# Mutating a minibinder against a zinc-ribbon protein

The target was a zinc-ribbon domain-containing protein from Bacillota.

Target sequence: MICLNCGCKLDLGVKFCPHCGKETPLNNENNIGKITIVREKKMLGFAIPFDAYIDDTKLGTLSNNSSLTTRSTLSMHEIKLVSTEKDVIENIELSEDKKEVTITIIPKMGLIFAKPYIKEIKYN

Starting binder sequence: NLEDEEFSEDFLKKVKEYSKIIEEAVKNGDFEVAKKYLKSEGVPAVSLGDIVFYYILKKTGKADKKLAKKIIKKLLQ

Folding the sequences together gives this model.
């Protein structure tokens, strides 16, 4: 997302531009949803990081037994989980009736490395 | 951190041991000793990724995926 006041690139979920202080569209809580990605604790893959992206923007890195949370618009979103194996891609949809989603992942063995596996997608 | 996890002492001891064998292979540029040792110890292929990433994280502080793939390829050749 680009700040309309100063033109800088904005990280996911920011309410105010860190460069100029202008409000972003996400400062209006009435139409904003929440995406949480939870990586459960497992011995398999414990040292292997999974990078999480929402709509091609990096949310962060999931280590063993960790979670990442961001605010988002009420719309379709693409979740992408990146490891050393093939990317895992999943679409979710947030709406007025389902403003929050929790995506639970676990490592499962791929060809050579453990890779992210989506165990559950739960809307609230 | 990796060491904040409640893993068994035996598991972590083995991972540290195998990480040292990988370190020597990287220093020498010769993976034959490491390949033979890990095979004789019965280290399953599913564990190699974890051992290699443990080594890389402890050595560099970064989860370098490209380096991990290179080391694994040498261990499996």
């Amino acid at each position: 997302m680009i700040c309309l006041n100063c033109g800088c690139k904005l990280d996911l979920g920011v309410k105010f531009c860190p460069h100029c202080g202008k409000e972003t569209p996400l400062n209006n809580e009435n139409n904003i949803g929440k995406i949480t990605i939870v990586r459960e604790k497992k011995m398999l893959g414990f040292a292997i990081p999974f990078d999480a992206y929402i709509d091609d923007t990096k949310l962060g890195t999931l280590s063993n037994n960790s979670s990442l949370t961001t605010r988002s618009t009420l719309s379709m979103h693409e979740i992408k989980l990146v490891s050393t194996e093939k990317d895992v891609i999943e679409n979710i949809e947030l709406s007025e009736d389902k403003k929050e989603v929790t995506i639970t992942i676990i490592p499962k063995m791929g060809l050579i490395f453990a890779k992210p596996y989506i165990k559950e997608i739960k809307y609230n | 951190n990796l060491e904040d996890e409640e893993f068994s002492e035996d598991f972590l001891k083995k991972v540290k041991e195998y990480s040292k064998i990988i370190e020597e292979a990287v220093k020498n540029g010769d993976f034959e000793v490491a390949k033979k040792y890990l095979k004789s110890e019965g280290v399953p292929a599913v564990s190699l990724g974890d051992i290699v990433f443990y080594y890389i994280l402890k050595k560099t502080g970064k989860a370098d995926k490209k380096l991990a793939k290179k080391i694994i390829k040498k261990l499996l050749q």

All structures and outcomes here are computed predictions, not measurements, and real binding may differ.

## Round 1: Glu6 to Lys, Phe7 to Arg, Asp50 to Glu

These mutations added positive charge to binder helix 1 and lengthened an acid in helix 3. The starting design, the first parent, could not be placed reliably on the target, so the old contacts were unknown. Predicted affinity declined. The variant's placement was also uncertain, leaving the loss unexplained.

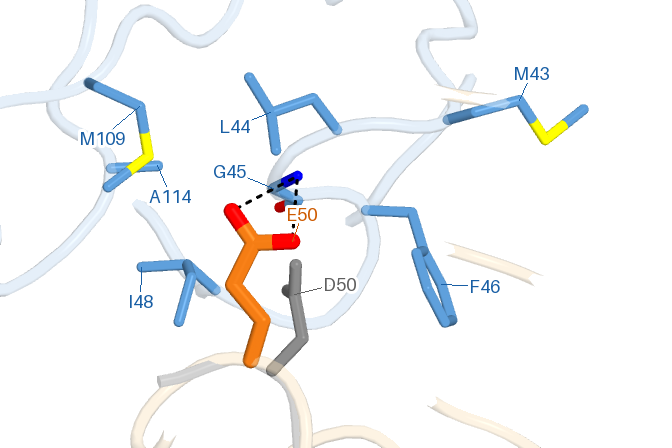
Asp50 to Glu near target Gly45, Phe46 and Ile48, with the old side chain gray, the new one orange and target residues blue. The close-ups each come from a single predicted structure, whose polar contacts are dashed; the text goes by what most predictions agree on, which may be fewer bonds.

## Round 2: Phe11 to Ile, Phe53 to Gln, Ala68 to Trp

The binder lost aromatic rings from helices 1 and 3 and gained one in helix 4, again at positions with unknown contacts. It was predicted to bind more weakly than the parent. No dependable complex emerged to show why.

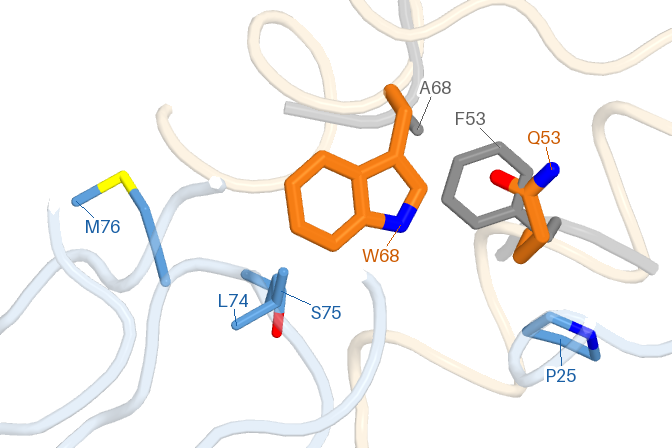
Phe53 to Gln and Ala68 to Trp near target Pro25, Leu74 and Met76, with the parent laid onto the variant's pose.

## Round 3: Val46 to Phe

Binder Val46, in helix 3 and without known contacts, became a larger aromatic residue. The prediction flagged a possible affinity gain. The binder now had a defined position, with its new ring against target Met109. The longer reach probably let it anchor on this nonpolar loop residue. This variant became the parent.

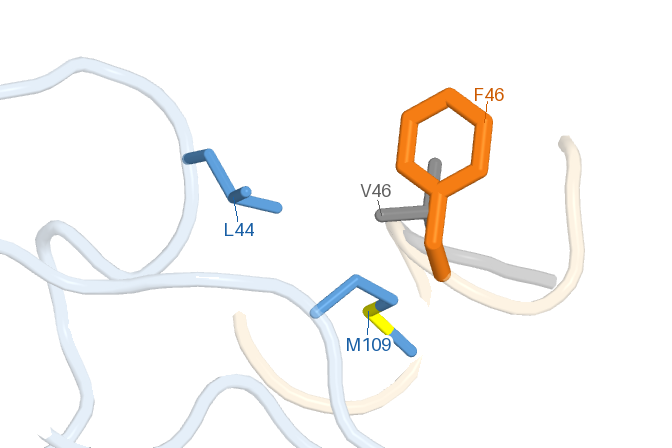
Val46 to Phe beside target Leu44 and Met109.

## Round 4: Lys65 to Ile

Binder Lys65, in helix 4, had formed a salt bridge with target Asp51, hydrogen-bonded to the Val82 backbone and touched Ser83 and Thr84. With Ile there, modelled affinity declined. The binding position became uncertain, suggesting that this parent relied on polar links that a hydrocarbon side chain could not make.

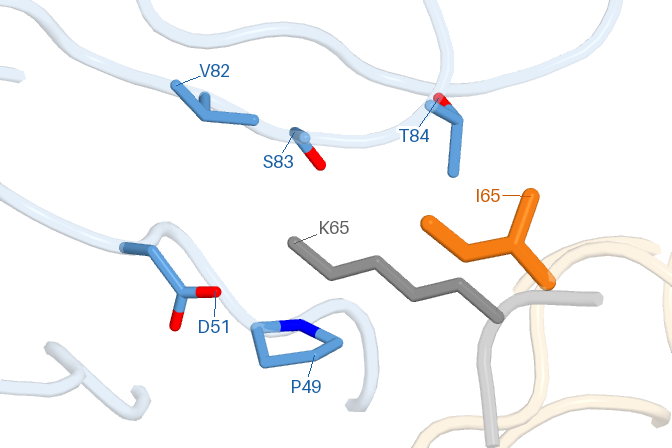
Lys65 to Ile among target Asp51, Val82, Ser83 and Thr84.

## Round 5: Tyr54 to Trp

Binder Tyr54, in helix 3, had rested against the target's own Phe46. Carrying Trp instead, the design was expected to be a weaker binder than the parent. Its contacts could not be assigned; the bulkier double ring may have fitted poorly beside the target's ring.

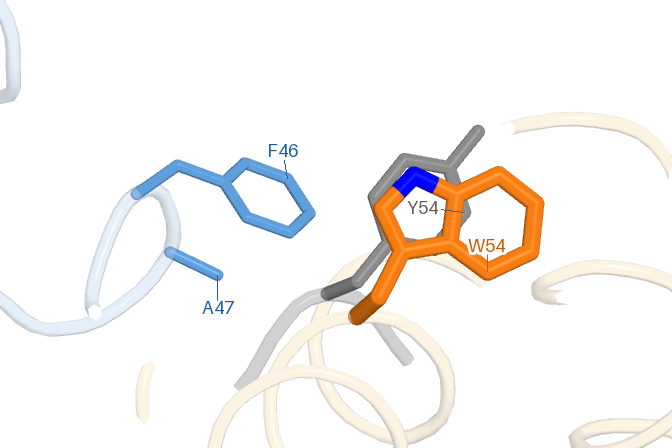
Tyr54 to Trp beside target Phe46 and Ala47.

## Round 6: Phe31 to Tyr, Tyr54 to Trp, Lys65 to Ile

The previous two mutations, facing target Phe46 and Asp51, were combined with Phe31 to Tyr, a helix 2 position without consistent target contact. The model indicated a possible affinity loss. It gave no reliable placement, just as with either repeated mutation alone, and Tyr31 evidently did not compensate.

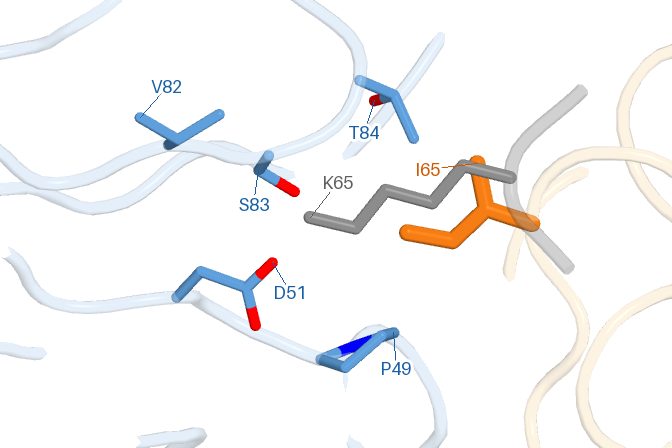
Lys65 to Ile with target Pro49, Asp51 and Thr84.

## Round 7: Leu2 to Ala, Phe7 to Tyr, Asp50 to Gly

Binder Leu2 had touched target Ala47, and Phe7 had met target Lys41, Met43 and Phe46. Binder Asp50 had hydrogen-bonded to the backbone of target Gly45, Phe46 and Ala47. Predicted affinity fell sharply, and the complex became ill defined. Glycine cannot replace those side-chain bonds and tends to destabilize helices, making it a plausible, though not isolated, cause.

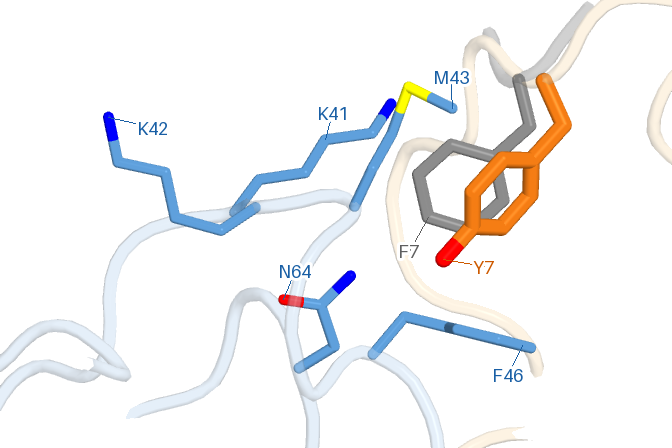
Phe7 to Tyr near target Lys41, Met43 and Phe46, with the variant laid onto the parent's pose.

## Round 8: Phe7 to Leu

Leucine replaced the binder ring that had lain against target Lys41, Met43 and Phe46. The variant was modelled as a weaker binder than the parent, with no settled position. In this background, a smaller side chain may have covered that patch less well.

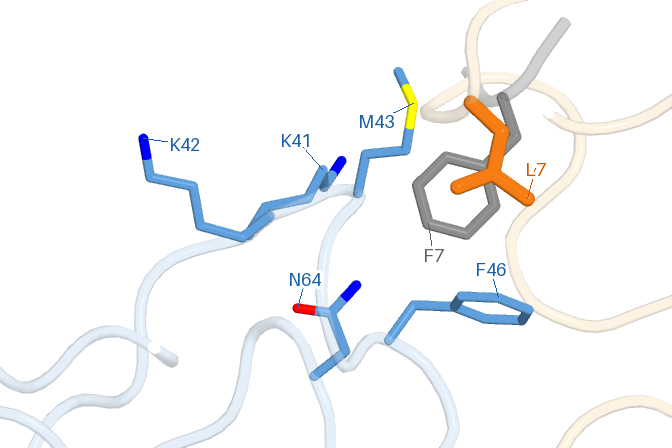
Phe7 to Leu beside target Lys41, Met43 and Phe46.

## Round 9: Phe7 to Met, Phe11 to Val, Phe53 to Leu

Binder Phe7 and Phe11 had shared target Met43 and Phe46, while Phe53 had nestled among target Ala47, Ile48, Pro49, Thr84 and Phe113. Replacing all three was flagged for a large predicted loss. No trustworthy interface remained. Every replacement was still hydrophobic, so size and shape probably mattered too.

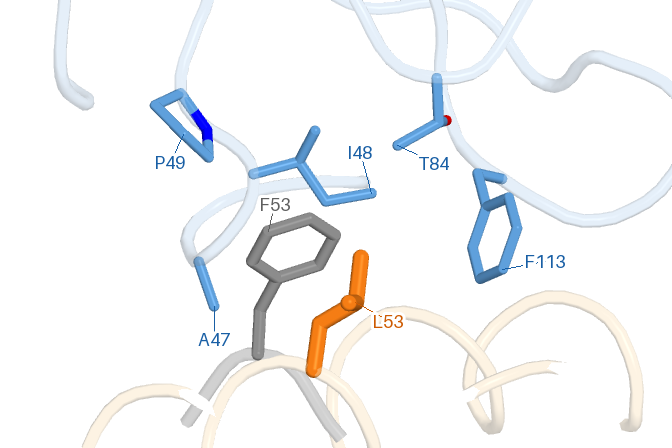
Phe53 to Leu among target Ala47, Ile48, Pro49, Thr84 and Phe113.

## Round 10: Tyr54 to Asn

A short amide replaced the binder tyrosine lying against target Phe46. Computed affinity dropped steeply, and the binder's location was unclear. Asparagine offers little nonpolar surface and suits helices poorly, either of which could explain why it fared worse than Trp.

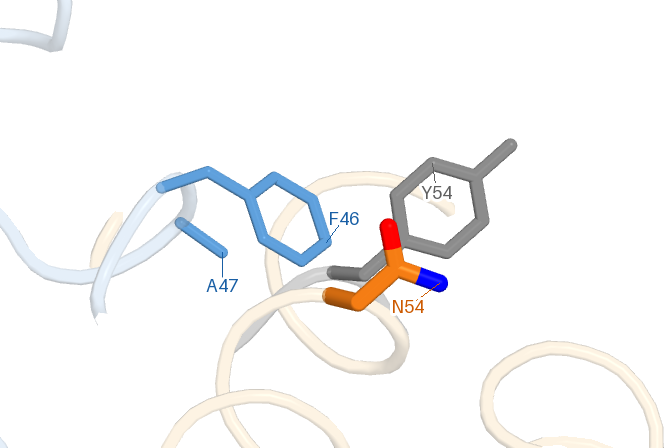
Tyr54 to Asn beside target Phe46 and Ala47.

## Round 11: Phe7 to Glu, Phe11 to Leu, Val15 to Ile

All three old residues, in binder helix 1, had touched target Phe46. With their replacements, the binder was predicted to be weaker than the parent. New contacts could not be read with confidence. Removing rings and adding charge beside a nonpolar patch may both have contributed.

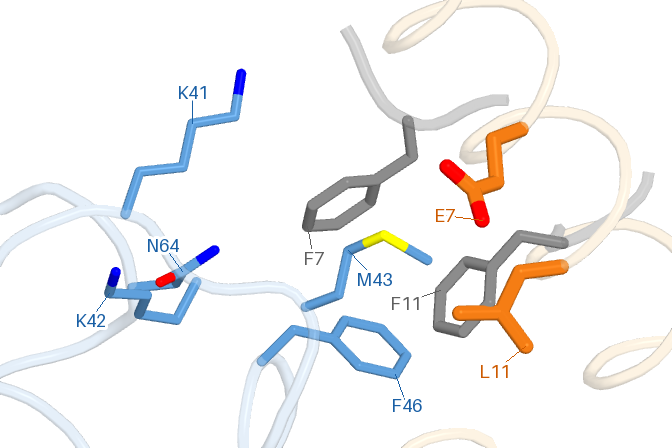
Phe7 to Glu and Phe11 to Leu near target Lys41, Met43 and Phe46, with the variant laid onto the parent's pose.

## Round 12: Asp50 to Ile, Tyr54 to Val, Lys69 to His

Binder Asp50 and Tyr54 had engaged the target loop around Phe46. Binder Lys69 had hydrogen-bonded to the backbone of target Thr84 and leaned on Phe113. The prediction flagged a possible large affinity loss and left the orientation unresolved. Isoleucine's side chain cannot hydrogen-bond and the other replacements are shorter, so several interactions may have failed together.

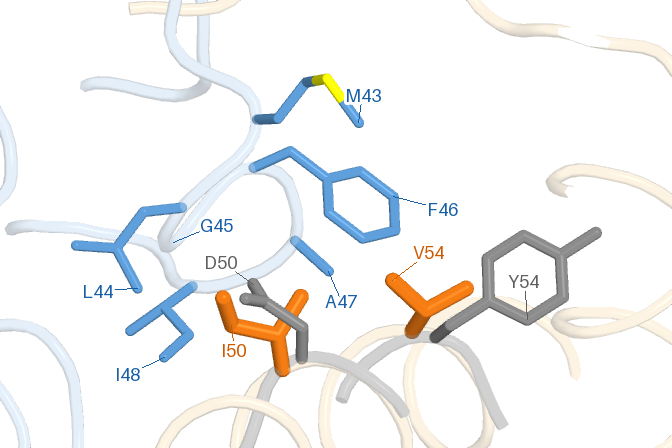
Asp50 to Ile and Tyr54 to Val near target Gly45, Phe46 and Ala47, with the variant laid onto the parent's pose.

## Round 13: Asp4 to Glu, Phe46 to Asn, Ile72 to Glu

Binder Asp4 had formed a salt bridge with target Lys41, while binder Phe46 and Ile72 had touched target Met109 and Phe113, respectively. Expected affinity declined greatly, with no dependable binding mode. Glu4 preserved the charge, so the polar replacements facing hydrophobic partners were the likelier causes.

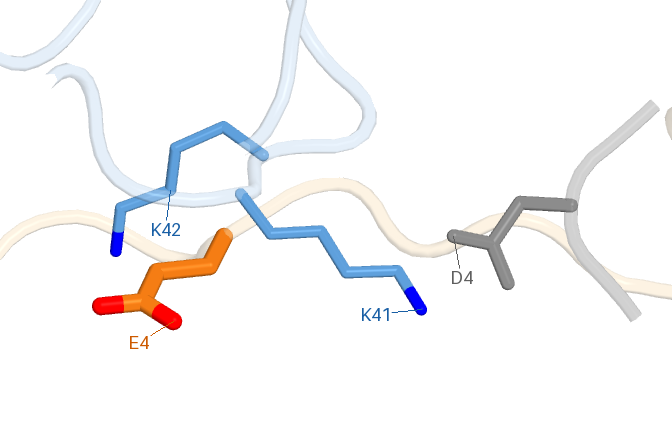
Asp4 to Glu near target Lys41 and Lys42, with the variant laid onto the parent's pose.

## Round 14: Phe7 to Leu, Leu12 to Val, Ala63 to Pro

Binder Phe7 had met target Lys41, Met43 and Phe46, Leu12 had lacked a lasting contact, and loop residue Ala63 had touched target Pro49. Carrying all three mutations, the design was predicted to bind far more strongly, and it became the parent.

Leu7 now lay against target Met43 and Leu44, Val12 reached target Phe46, and Pro63 stayed on target Pro49. Binder Glu9 and Asp50 gained packing against target Met43 and Ala47, respectively, while Tyr54 left target Phe46. Helix 1 may have reseated, and proline may have stiffened the loop. Leu7 alone had been unfavorable, so the gain presumably needed one or both companions.

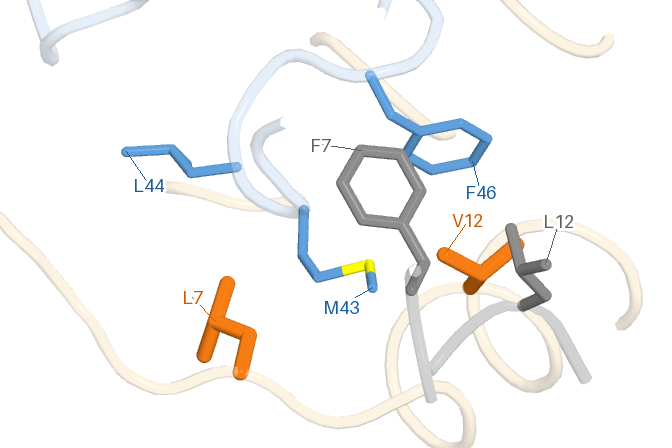
Phe7 to Leu and Leu12 to Val near target Met43, Leu44 and Phe46, with the parent laid onto the variant's pose.

## Round 15: Glu17 to Lys, Ser47 to Ile, Lys65 to Ile

Binder Glu17 and Ser47 had made no persistent target contacts. Lys65 had paired with target Asp51 and touched Ser83 and Thr84. The model flagged a possible affinity gain, and all three mutations were carried forward.

Ile65 gave up the salt bridge but covered target Pro49, Ser83 and Thr84, while Lys17 and Ile47 found no regular partners. Binder Phe11 reached target Leu44, Leu48 reached target Ile112, and binder Phe46 gained a backbone hydrogen bond with target Leu111. Binder Leu7 and Glu9 lost their packing. Given round 4, Ile65 perhaps suited only an interface already secured elsewhere, or its companions supplied the gain.

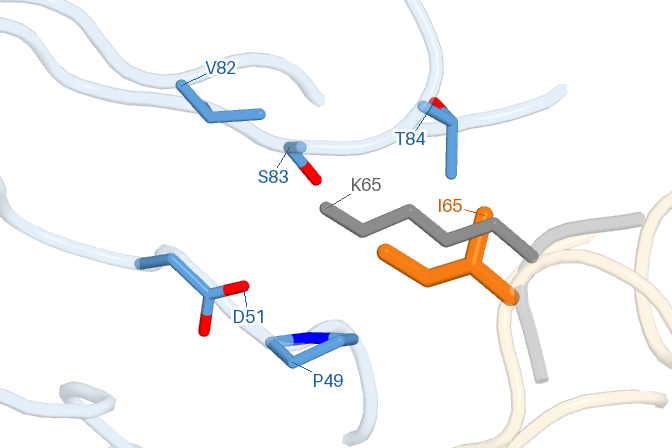
Lys65 to Ile among target Pro49, Asp51, Ser83 and Thr84.

## Round 16: Val15 to Ala, Phe46 to Met, Leu57 to Phe

Binder Val15 had touched target Phe46, and Leu57 target Ala47. The binder's Phe46 had lain against target Leu44 and Met109, with its backbone bonded to Leu111. Modelled affinity fell heavily, and the placement became doubtful. These nonpolar swaps probably disturbed the fit, though none could be singled out.

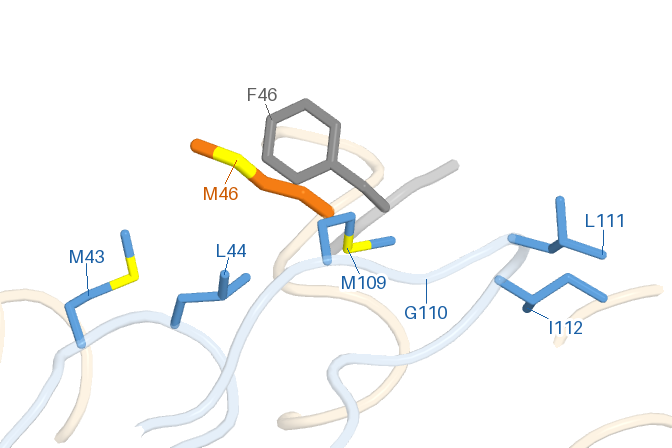
Phe46 to Met beside target Leu44, Met109 and Leu111.

## Round 17: Phe46 to Lys

A flexible, charged side chain replaced the binder ring at target Leu44 and Met109. This binder was expected to be far weaker than the parent. Lys46 still touched target Met109 but lost Leu44 and the Leu111 backbone bond. Target Ile112 lost its packing with binder Leu48 and its backbone bond with Gly49. Binder Leu57 left target Ala47, although Leu7 regained target Met43. The ring had probably helped hold the neighboring backbones in register.

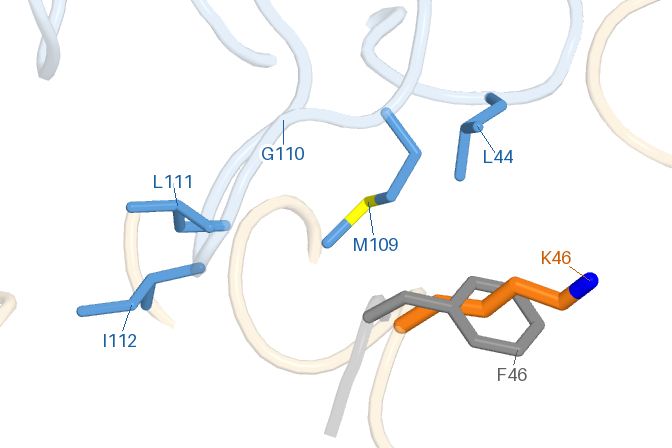
Phe46 to Lys beside target Leu44, Met109, Leu111 and Ile112.

## Round 18: Asn1 to Tyr, Asp50 to Glu, Pro63 to Leu

Binder Asn1 had lacked a stable partner, Asp50 had held the target backbone from Gly45 through Ala47, and Pro63 had touched target Pro49. The combination was flagged for a large computed affinity loss, with no credible complex. Glutamate may have been too long for those hydrogen bonds, or removing proline may have loosened the loop.

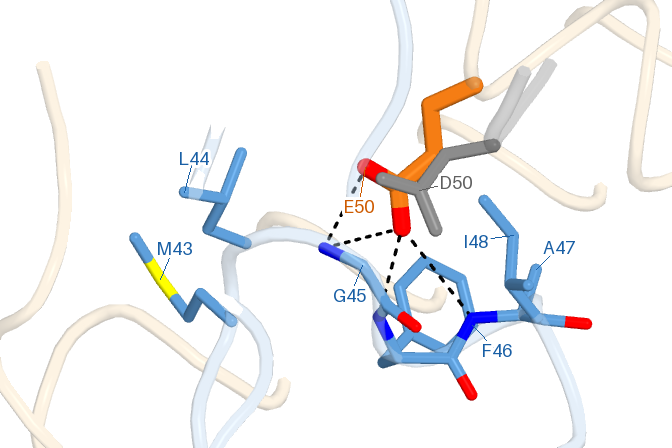
Asp50 to Glu beside target Gly45, Phe46 and Ala47.

## Round 19: Phe11 to Tyr, Val15 to Ala, Phe53 to Ala

Binder Phe11 had covered target Met43, Leu44 and Phe46, Val15 had touched target Phe46, and Phe53 had bridged the target loops bearing Ala47, Thr84 and Phe113. Predicted affinity declined sharply. Of their target partners, Tyr11 kept only Met43, Ala15 kept Phe46, and Ala53 kept only Ala47. The backbone bonds to target Leu111 and Ile112 vanished, as did binder Leu48's packing. A cavity left by Phe53 plausibly contributed, although this mutation was not tested alone.

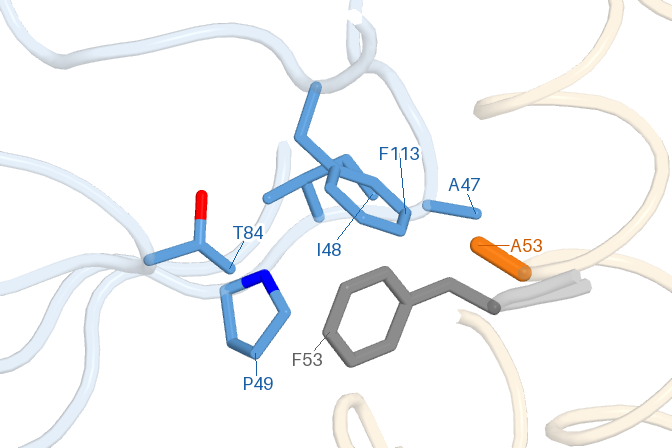
Phe53 to Ala among target Ala47, Ile48, Pro49, Thr84 and Phe113.

## The final design

The best design came from round 15 and was predicted to bind far better than the start, with a confidently modelled interface. It carried Phe7 to Leu, Leu12 to Val, Glu17 to Lys, Val46 to Phe, Ser47 to Ile, Ala63 to Pro and Lys65 to Ile.

Final sequence: NLEDEELSEDFVKKVKKYSKIIEEAVKNGDFEVAKKYLKSEGVPAFILGDIVFYYILKKTGKPDIKLAKKIIKKLLQ

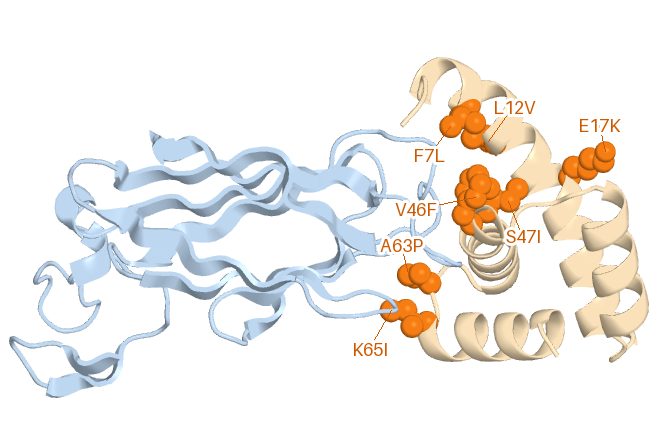
The final complex, with the target pale blue, the binder pale orange and side chains that differ from the start as orange spheres.

## What this target wants from a binder

The predictions favored close nonpolar packing against the target's loops, combined with hydrogen bonds to their backbone. Binder helix 3 was central. The clearest evidence supported Phe at position 46, against target Leu44 and Met109, with the nearby binder backbone bonded to target Leu111 and Ile112. Grouped mutations also pointed to a short acid at binder position 50, holding target Gly45 through Ala47, and a large ring at position 53, bridging the loops.

On one flank, the favored binder set Phe11, Val12, Val15 and Tyr54 around target Phe46. On the other, Pro63 and Ile65 covered target Pro49, Lys69 bonded to target Thr84, and Ala68 and Ile72 met target Phe113.

The predictions disfavored Lys at binder position 46, Trp or Asn at 54, and every combination that replaced Phe11, Asp50 or Phe53. Leu7 and Ile65 were disfavored alone in an earlier parent yet belonged to favored combinations, so their value appeared to depend on the surrounding sequence.